Side-chain changes in a nanobody designed against a molybdopterin synthase sulfur carrier subunit

The target was the bacterial molybdopterin synthase sulfur carrier subunit, a small protein that delivers sulfur during molybdenum cofactor synthesis. The site considered here comprised several strands, their neighbouring loops and the edge of a helix.

Target sequence: MIVEVRYFAVLRERAGLAAESVETAVGTAAELYDELAARHAFDLPRTLLRVAVNEEFADWSHRLSPGDRIVFIPPVAGG

Starting nanobody: EVQLVESGGGLVQPGGSLRLSCAASGSSISEYASAWYRQAPGKGRELVAGISRRDRASYADSVKGRFTISRDNAKNTLYLQMNSLRPEDTAVYYCAFVRYNYDNTHYESYWGQGTLVTVSS

Computed backbone of the complex, before any changes:
């Protein structure tokens, strides 16, 4: 399935891009983050992040649907 | 400029309760998604509970059913009610406010100074 992901702050810096369409076979937001963290070399654990799906905060167990708009919300330390 | 000040931390027995407050100034709390984080000694900081601008709450699995996040927009204050406290809940607790725009790169976040919660017999 294809989902739409946006990155902010340190995640955007690490990915080198603000947004991407992601083709994925995983079923949950947690698995999606783990896949993207491996792809982009993110080093923030999910326990430090919030996830938003379609502009509403979601649990990491959220089941992905085609066309979901995903944001991983990092903390900002020092600015 | 948004400033956040936490209070309500302290020493409590296992099974006890505490209510943390995070008083905000410089902007209305209703414009932000809000959260509580904690950092135990020797551990990384972790998300405990979050509440959206539309008052939708979410919780870490380790605190579900014991902690309740809420806010009072009139008092510009975020709360964390912590019940059935356990020694593993011992940490410095921080409030954080986040505002972002999905359609561009706008991202703001603010943090409080932290309040210590110790759960020990």
């Amino acid at each position: 399935m294809i989902v739409e992901v946006r990155y902010f702050a340190v995640l955007r810096e690490r990915a080198g891009l603000a947004a991407e369409s992601v083709e994925t076979a995983v079923g949950t937001a947690a698995e999606l983050y783990d896949e993207l963290a491996a792809r982009h070399a993110f080093d923030l654990p999910r326990t430090l992040l919030r996830v938003a799906v379609n502009e509403e905060f979601a649990d990491w167990s959220h089941r992905l649907s085609p066309g979901d708009r995903i944001v991983f919300i990092p903390p900002v330390a020092g600015g | 400029e948004v400033q956040l000040v936490e209070s309500g931390g302290g020493l409590v027995q296992p099974g006890g309760s505490l209510r943390l407050s995070c008083a905000a100034s410089g902007s209305s709390i209703s414009e932000y998604a809000s959260a509580w984080y904690r950092q135990a000694p020797g551990k990384g900081r972790e998300l405990v509970a979050g509440i959206s601008r539309r008052d939708r709450a979410s919780y870490a699995d380790s605190v579900k059913g014991r902690f309740t996040i809420s806010r009072d927009n009139a008092k510009n204050t975020l709360y964390l009610q912590m019940n059935s406290l356990r020694p593993e809940d011992t940490a410095v607790y921080y409030c954080a406010f986040v505002r972002y725009n999905y359609d561009n790169t706008h991202y703001e976040s603010y943090w409080g100074q932290g309040t210590l919660v110790t759960v020990s017999s």

All structures and binding outcomes were computed, and none was measured. Residues were numbered sequentially along each chain, without an antibody numbering scheme. Each variant was built on and compared with the baseline, the best design up to that point. The starting nanobody, the first baseline, could not be placed on the target with confidence.

1. The binder was changed from R to K at position 56 in CDR2 and T to I at 105 in CDR3. Neither original residue had assignable contacts. The pair had a roughly neutral influence on predicted binding. The pose stayed uncertain, and the baseline was retained.

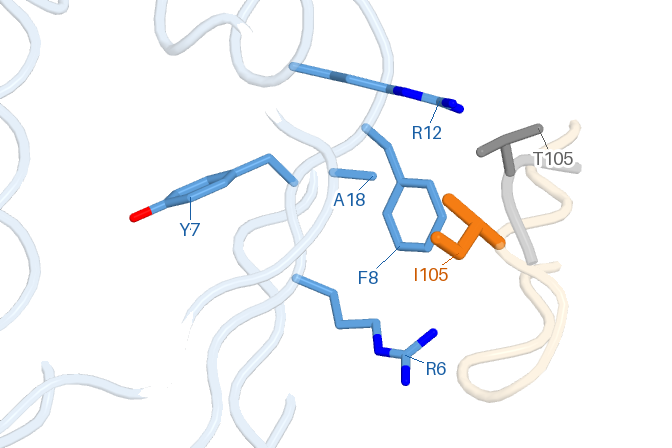
T to I at position 105 near target R6, F8 and R12, with the old side chain gray, the new one orange and target residues blue. In every panel, a dashed line is a polar contact in that particular model; only those that persist from model to model count as bonds in the text.

2. This variant changed S to F at position 52 and R to H at 54 in CDR2, with N to F at 101 and Y to D at 102 in CDR3, all without known partners. These changes rendered the binder less potent in the prediction. No reliable pose emerged to explain why, and they were discarded.

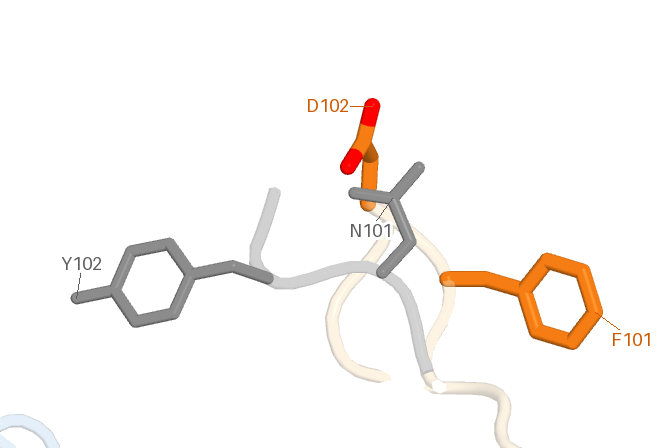
Y to D at position 102 and N to F at 101, with the old binder laid onto the new pose and no target residue close enough to draw.

3. The changes were I to F at position 51 in CDR2 and S to I at 109 in CDR3, where contacts were likewise unknown. When they were introduced, the computed verdict was impairment. The added hydrophobic bulk yielded no dependable placement and was not kept.

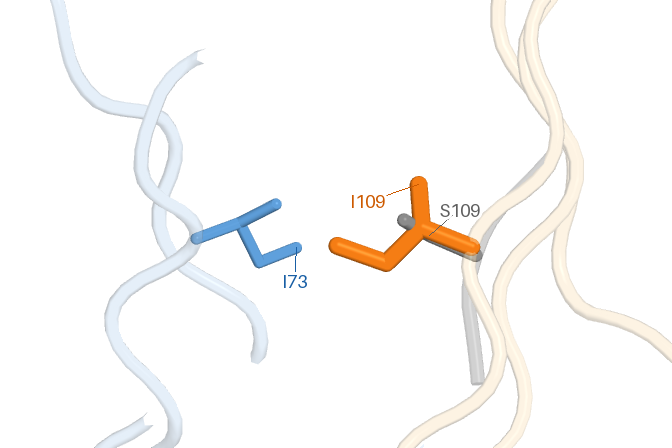
S to I at position 109 near target I73, with the old binder laid onto the new pose.

4. Next came R to Y at position 54 and Y to H at 107, again replacing residues without defined partners. On examination, the pair impaired modelled binding. The pose remained unresolved, leaving the cause unknown, and the baseline stood.

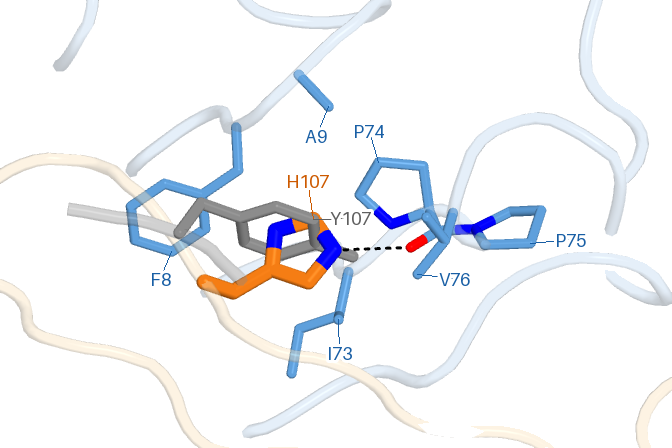
Y to H at position 107 near target F8, I73 and V76.

5. Two CDR3 tyrosines with no established contacts were changed, Y to W at position 102 and Y to I at 107. This binder was predicted to bind more strongly and became the baseline. A confident pose appeared, with W102 lying against target E4, R6, E55, R69 and V71 and hydrogen bonding to R6 through its backbone. Binder I107 met target F8, I73 and V76. The broad indole probably covered the strand surface while isoleucine fitted the hydrophobic patch, although their contributions could not be separated.

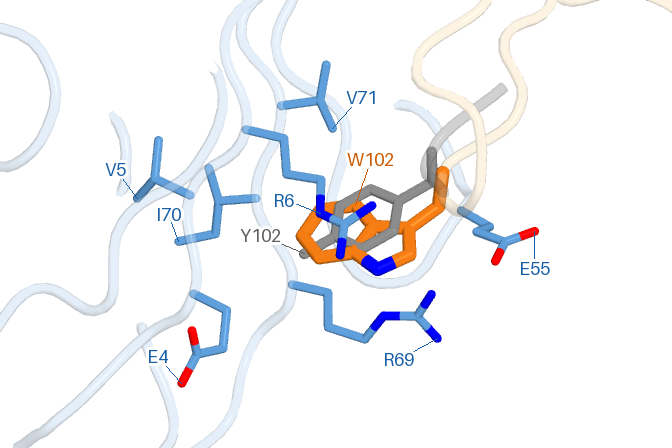
Y to W at position 102 among target E4, R6, E55, R69 and V71.

6. The changes were A to L at position 33 in CDR1 and, in CDR3, V to L at 98, N to S at 101 and S to D at 109. Binder A33 and V98 had rested on target F57, and N101 had grazed F8. Binder S109 had hydrogen bonded to the backbone of target V76, A77 and G79. The set favored predicted binding and was carried forward. Both leucines kept F57, with L33 also reaching target E55 and E56, and L98 reaching I73. Binder S101 brushed target R6 and F8, while D109 formed a salt bridge with R50 and packed against V76. The pose shifted, bringing binder A35 and L47 onto F57 and Y37 onto R50, at the cost of hydrogen bonds to target R50 and T47 and of A35's contact with R50. Fuller packing and the new charge pair plausibly outweighed these losses.

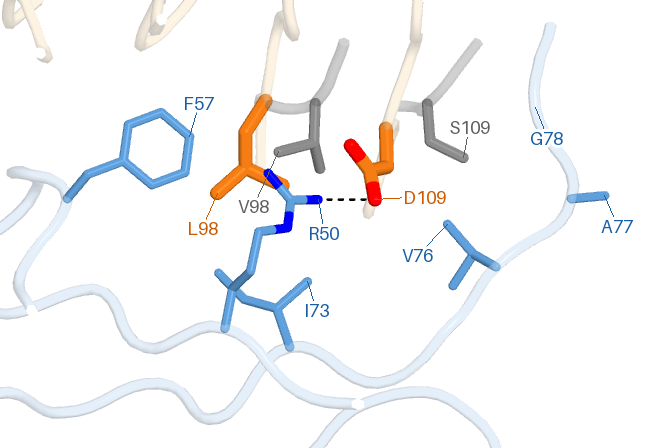
S to D at position 109 and V to L at 98, with target R50, F57, I73 and V76.

7. This variant changed S to N at position 52 and W to E at 102. Binder S52 had only skimmed target E55 and E56, whereas W102 had spanned E4 to R6 and R69 to V71. The changes left the binder far less potent in the model and were dropped. No trustworthy pose survived. Loss of the indole was the likelier cause, since glutamate could hardly cover the same surface.

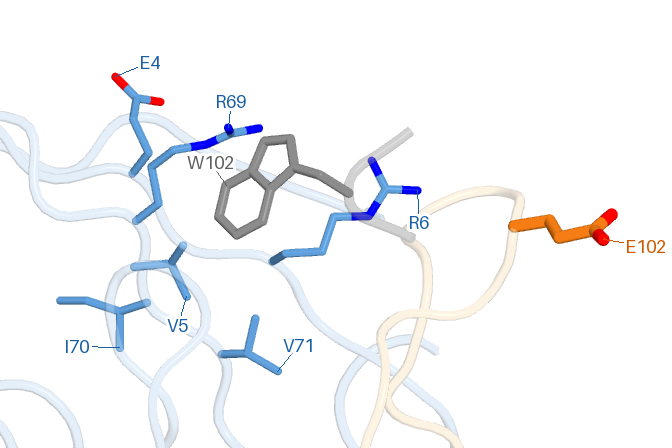
W to E at position 102 near target E4 to R6 and R69 to V71, with the variant laid onto the earlier pose.

8. In CDR3, the changes were N to R at position 104 and Y to R at 110. Binder N104 had made a backbone hydrogen bond to target R6, and Y110 had no lasting contact. The predicted result was impairment, so the baseline stayed. Binder R104 preserved the bond, R110 found no steady partner, and Y37 gained a hydrogen bond to target R50. These contacts did not explain the decline, though extra positive charge may have been unwelcome near the target's arginines.

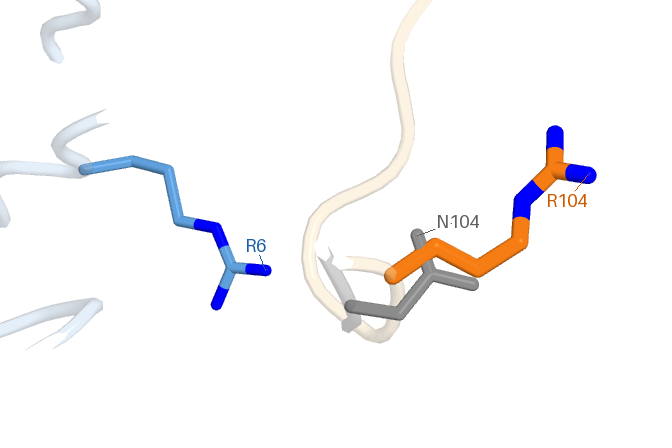
N to R at position 104 beside target R6.

9. The binder was changed from S to R at position 58 in CDR2 and T to D at 105. Its S58 had lightly touched target F57, and T105 had leaned on R12 in the helix. On examination, the pair improved modelled binding and gave a new baseline. Binder R58 packed against target E56 and formed a salt bridge with it, while D105 kept the R12 contact and bridged to both R6 and R12. Each change supplied a complementary charge, so either or both could have been responsible.

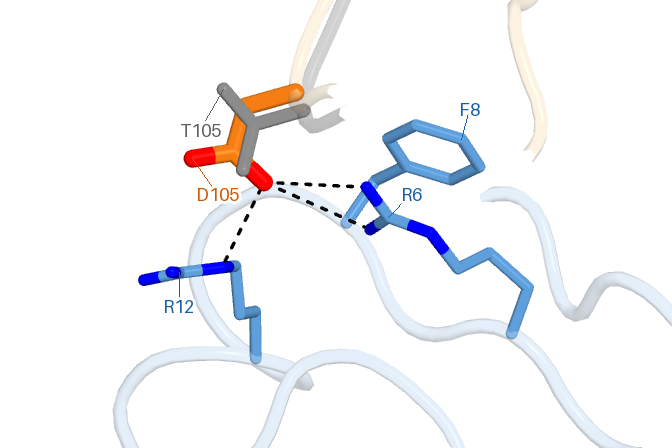
T to D at position 105 with target R6, F8 and R12.

10. The changes were S to Y at position 34, Y to D at 100, D to Q at 105 and Y to V at 110. Binder S34 had grazed target F57, Y100 had packed against F8 and V71, D105 had paired with R6 and R12, and Y110 had no regular partner. This variant was predicted to bind far more weakly and was rejected. Its pose was indeterminate. Putting a charge against hydrophobic residues and neutralizing position 105 were both plausible causes.

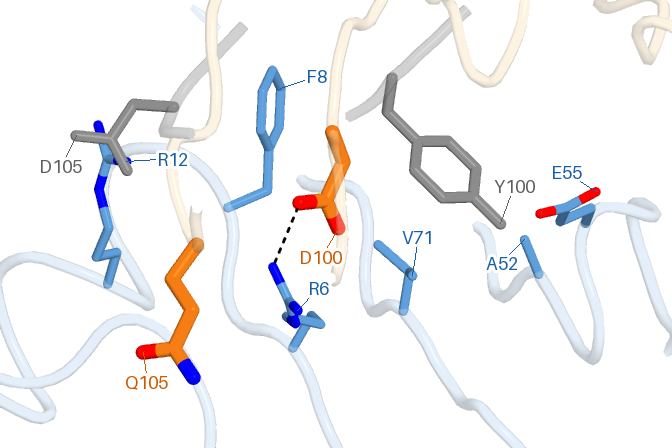
Y to D at position 100 and D to Q at 105, near target R6, F8, R12 and V71.

11. This variant changed Y to I at position 100, where tyrosine had met target F8 and V71, and E to W at 108, where glutamate had no persistent contact. The pair strongly disfavored predicted binding and was set aside. Binder I100 retained both partners and W108 gained none, but W102 lost target E4, V5 and R69. The tyrosine may have helped position the loop for W102, although the bulk at 108 could equally have disturbed it.

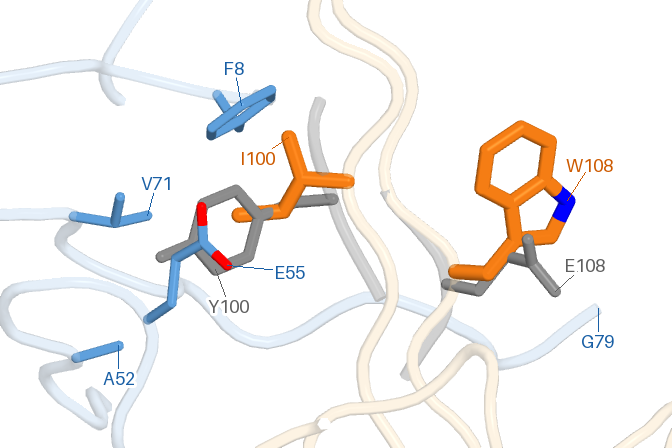
Y to I at position 100 and E to W at 108, with target F8, V71 and G79.

12. The changes were L to F at position 33, A to G at 96, S to D at 101 and D to S at 109. Binder L33 had packed against target E55 and F57, A96 had brushed R50 and F57, S101 had brushed R6 and F8, and D109 had engaged R50 and V76. The binder became far less potent in the prediction and was not kept. Its F33 held only F57, G96 and S109 had no stable contacts, and D101 lay near the like-charged target E55. The pose shifted, giving binder R53 and W102 new contacts on the target's acidic loop but pulling A35 and L47 off F57. Repulsion, reduced packing and the lost salt bridge probably combined.

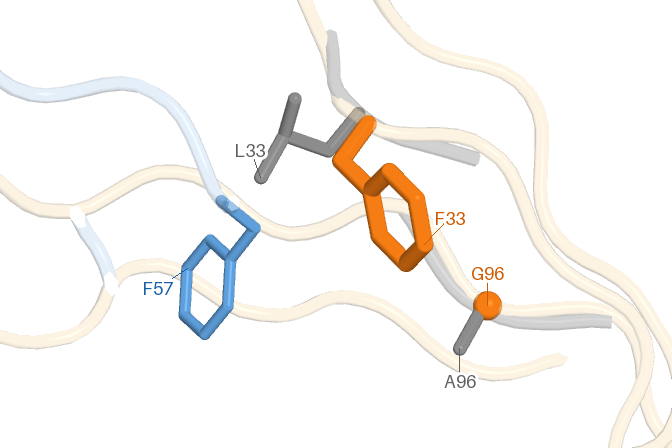
L to F at position 33 and A to G at 96 near target F57, with the old binder laid onto the new pose.

13. Next came R to D at position 58 and D to S at 105, where the old residues had paired with target E56 and with R6 and R12, respectively. The computed verdict was severe impairment, and the baseline stood. The binder could no longer be placed reliably, probably because both sets of salt bridges were removed and an acid was introduced where it could face E56.

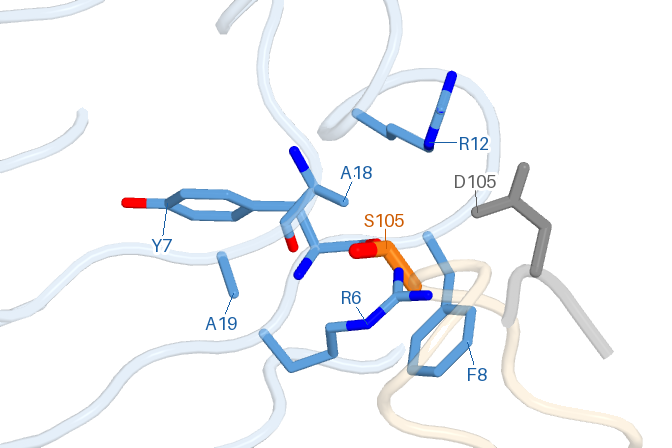
D to S at position 105 near target R6, F8 and R12, with the variant laid onto the earlier pose.

14. The changes were R to Y at position 58, which had bridged to target E56, and I to L at 107, which had rested on F8 and V76. On examination, they greatly impaired modelled binding and were discarded. Binder Y58 packed against target F57 and A58 and hydrogen bonded to the F57 backbone, while L107 traded V76 for I73. In the shifted pose, binder Y100 and W102 gained hydrogen bonds, but R53 lost its salt bridge to target E55 and R56 its packing on E56. The new contacts apparently could not replace the charge pairs.

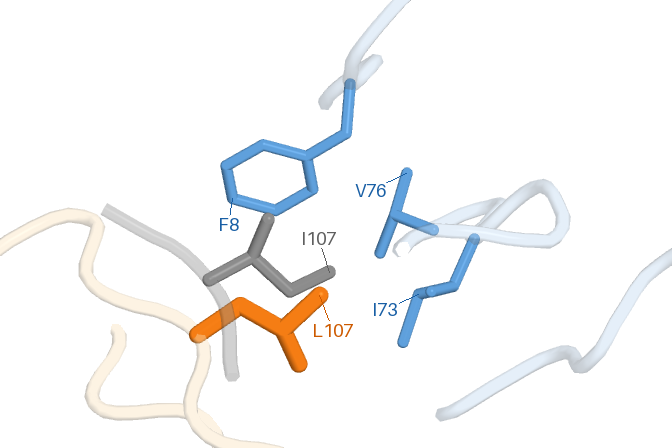
I to L at position 107 with target F8, I73 and V76.

15. This variant changed D to Y at position 105, which had paired with target R6 and R12, and E to Q at 108, which had no steady partner. It was predicted to bind far more weakly and was dropped. Binder Y105 still packed against R12 but made no salt bridge, and Q108 remained unengaged. This suggested that charge mattered more than packing at 105, though the change at 108 may have contributed.

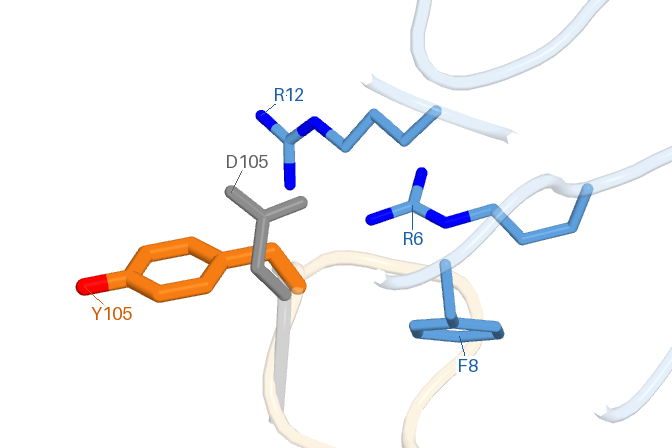
D to Y at position 105 with target R6, F8 and R12.

16. The changes were L to V at position 33, S to P at 52, R to K at 56 and L to A at 98. Both binder leucines had covered target F57, S52 had skimmed E55 and E56, and R56 had formed a salt bridge with E56. The set strongly disfavored predicted binding and was rejected. No confident placement remained. The shorter side chains may have left F57 poorly covered, and proline may have distorted CDR2.

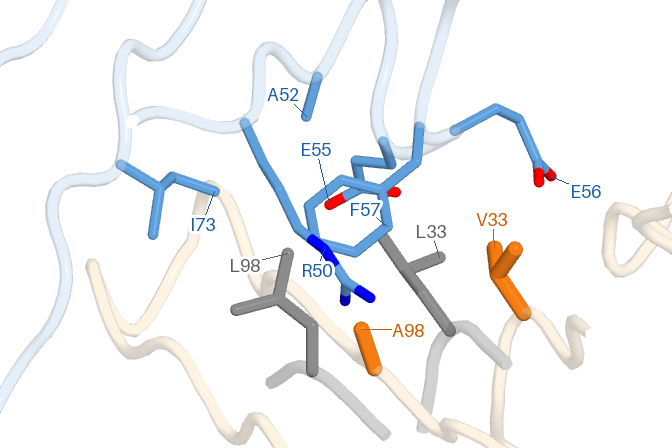
L to V at position 33 and L to A at 98, near target E55, F57 and I73.

17. The binder was changed from Y to H at position 100 and D to E at 109. Its Y100 had lain against target F8 and V71, and D109 against R50 and V76. The changes rendered it far less potent in the model, and the baseline was retained. The pose became uncertain despite the conserved ring and charge. Histidine may have been too small or polar, or glutamate too long.

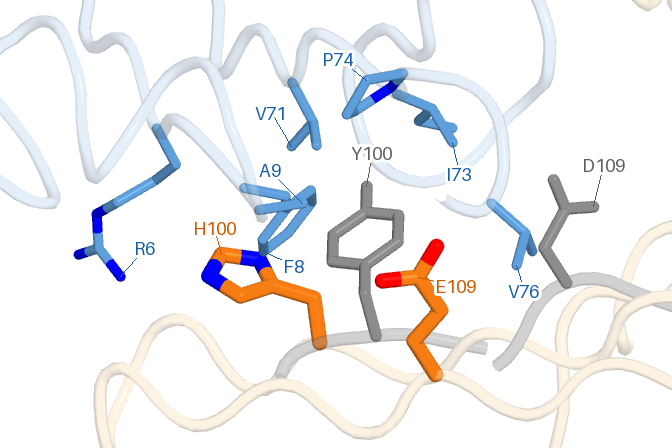
Y to H at position 100 and D to E at 109, near target F8, V71, I73 and V76.

The best design overall was variant 9, which accumulated the changes of variants 5, 6 and 9. It was predicted to bind far better than the starting nanobody, with moderate confidence in its interface.

Final nanobody: EVQLVESGGGLVQPGGSLRLSCAASGSSISEYLSAWYRQAPGKGRELVAGISRRDRARYADSVKGRFTISRDNAKNTLYLQMNSLRPEDTAVYYCAFLRYSWDNDHIEDYWGQGTLVTVSS

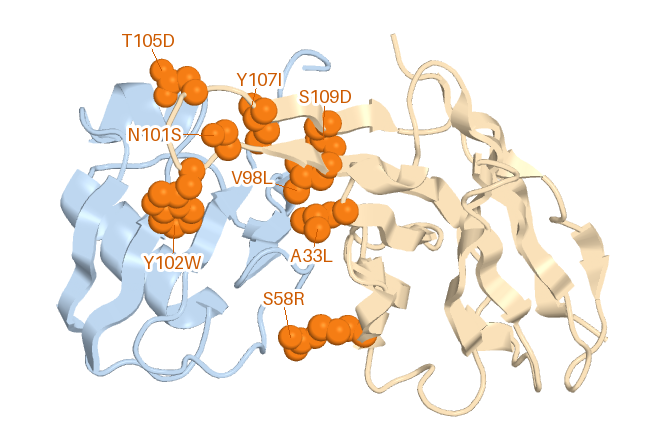
The final complex, with the target pale blue, the binder pale orange and side chains that differ from the start as orange spheres.

Because every variant combined changes, preferences at single positions remained inferences. The predictions favored hydrophobic coverage of the target, with tryptophan at binder position 102 across the strands, tyrosine at 100 against F8 and V71, isoleucine at 107 against F8 and V76, and leucines at 33 and 98 around F57. They also favored matched charges around that core, with binder arginines at 53, 56 and 58 facing target E55 and E56, aspartate at 105 facing R6 and R12, and aspartate at 109 facing R50. They argued against shrinking the packing residues or making them polar, removing the paired charges, and placing an acid near target E55 or E56.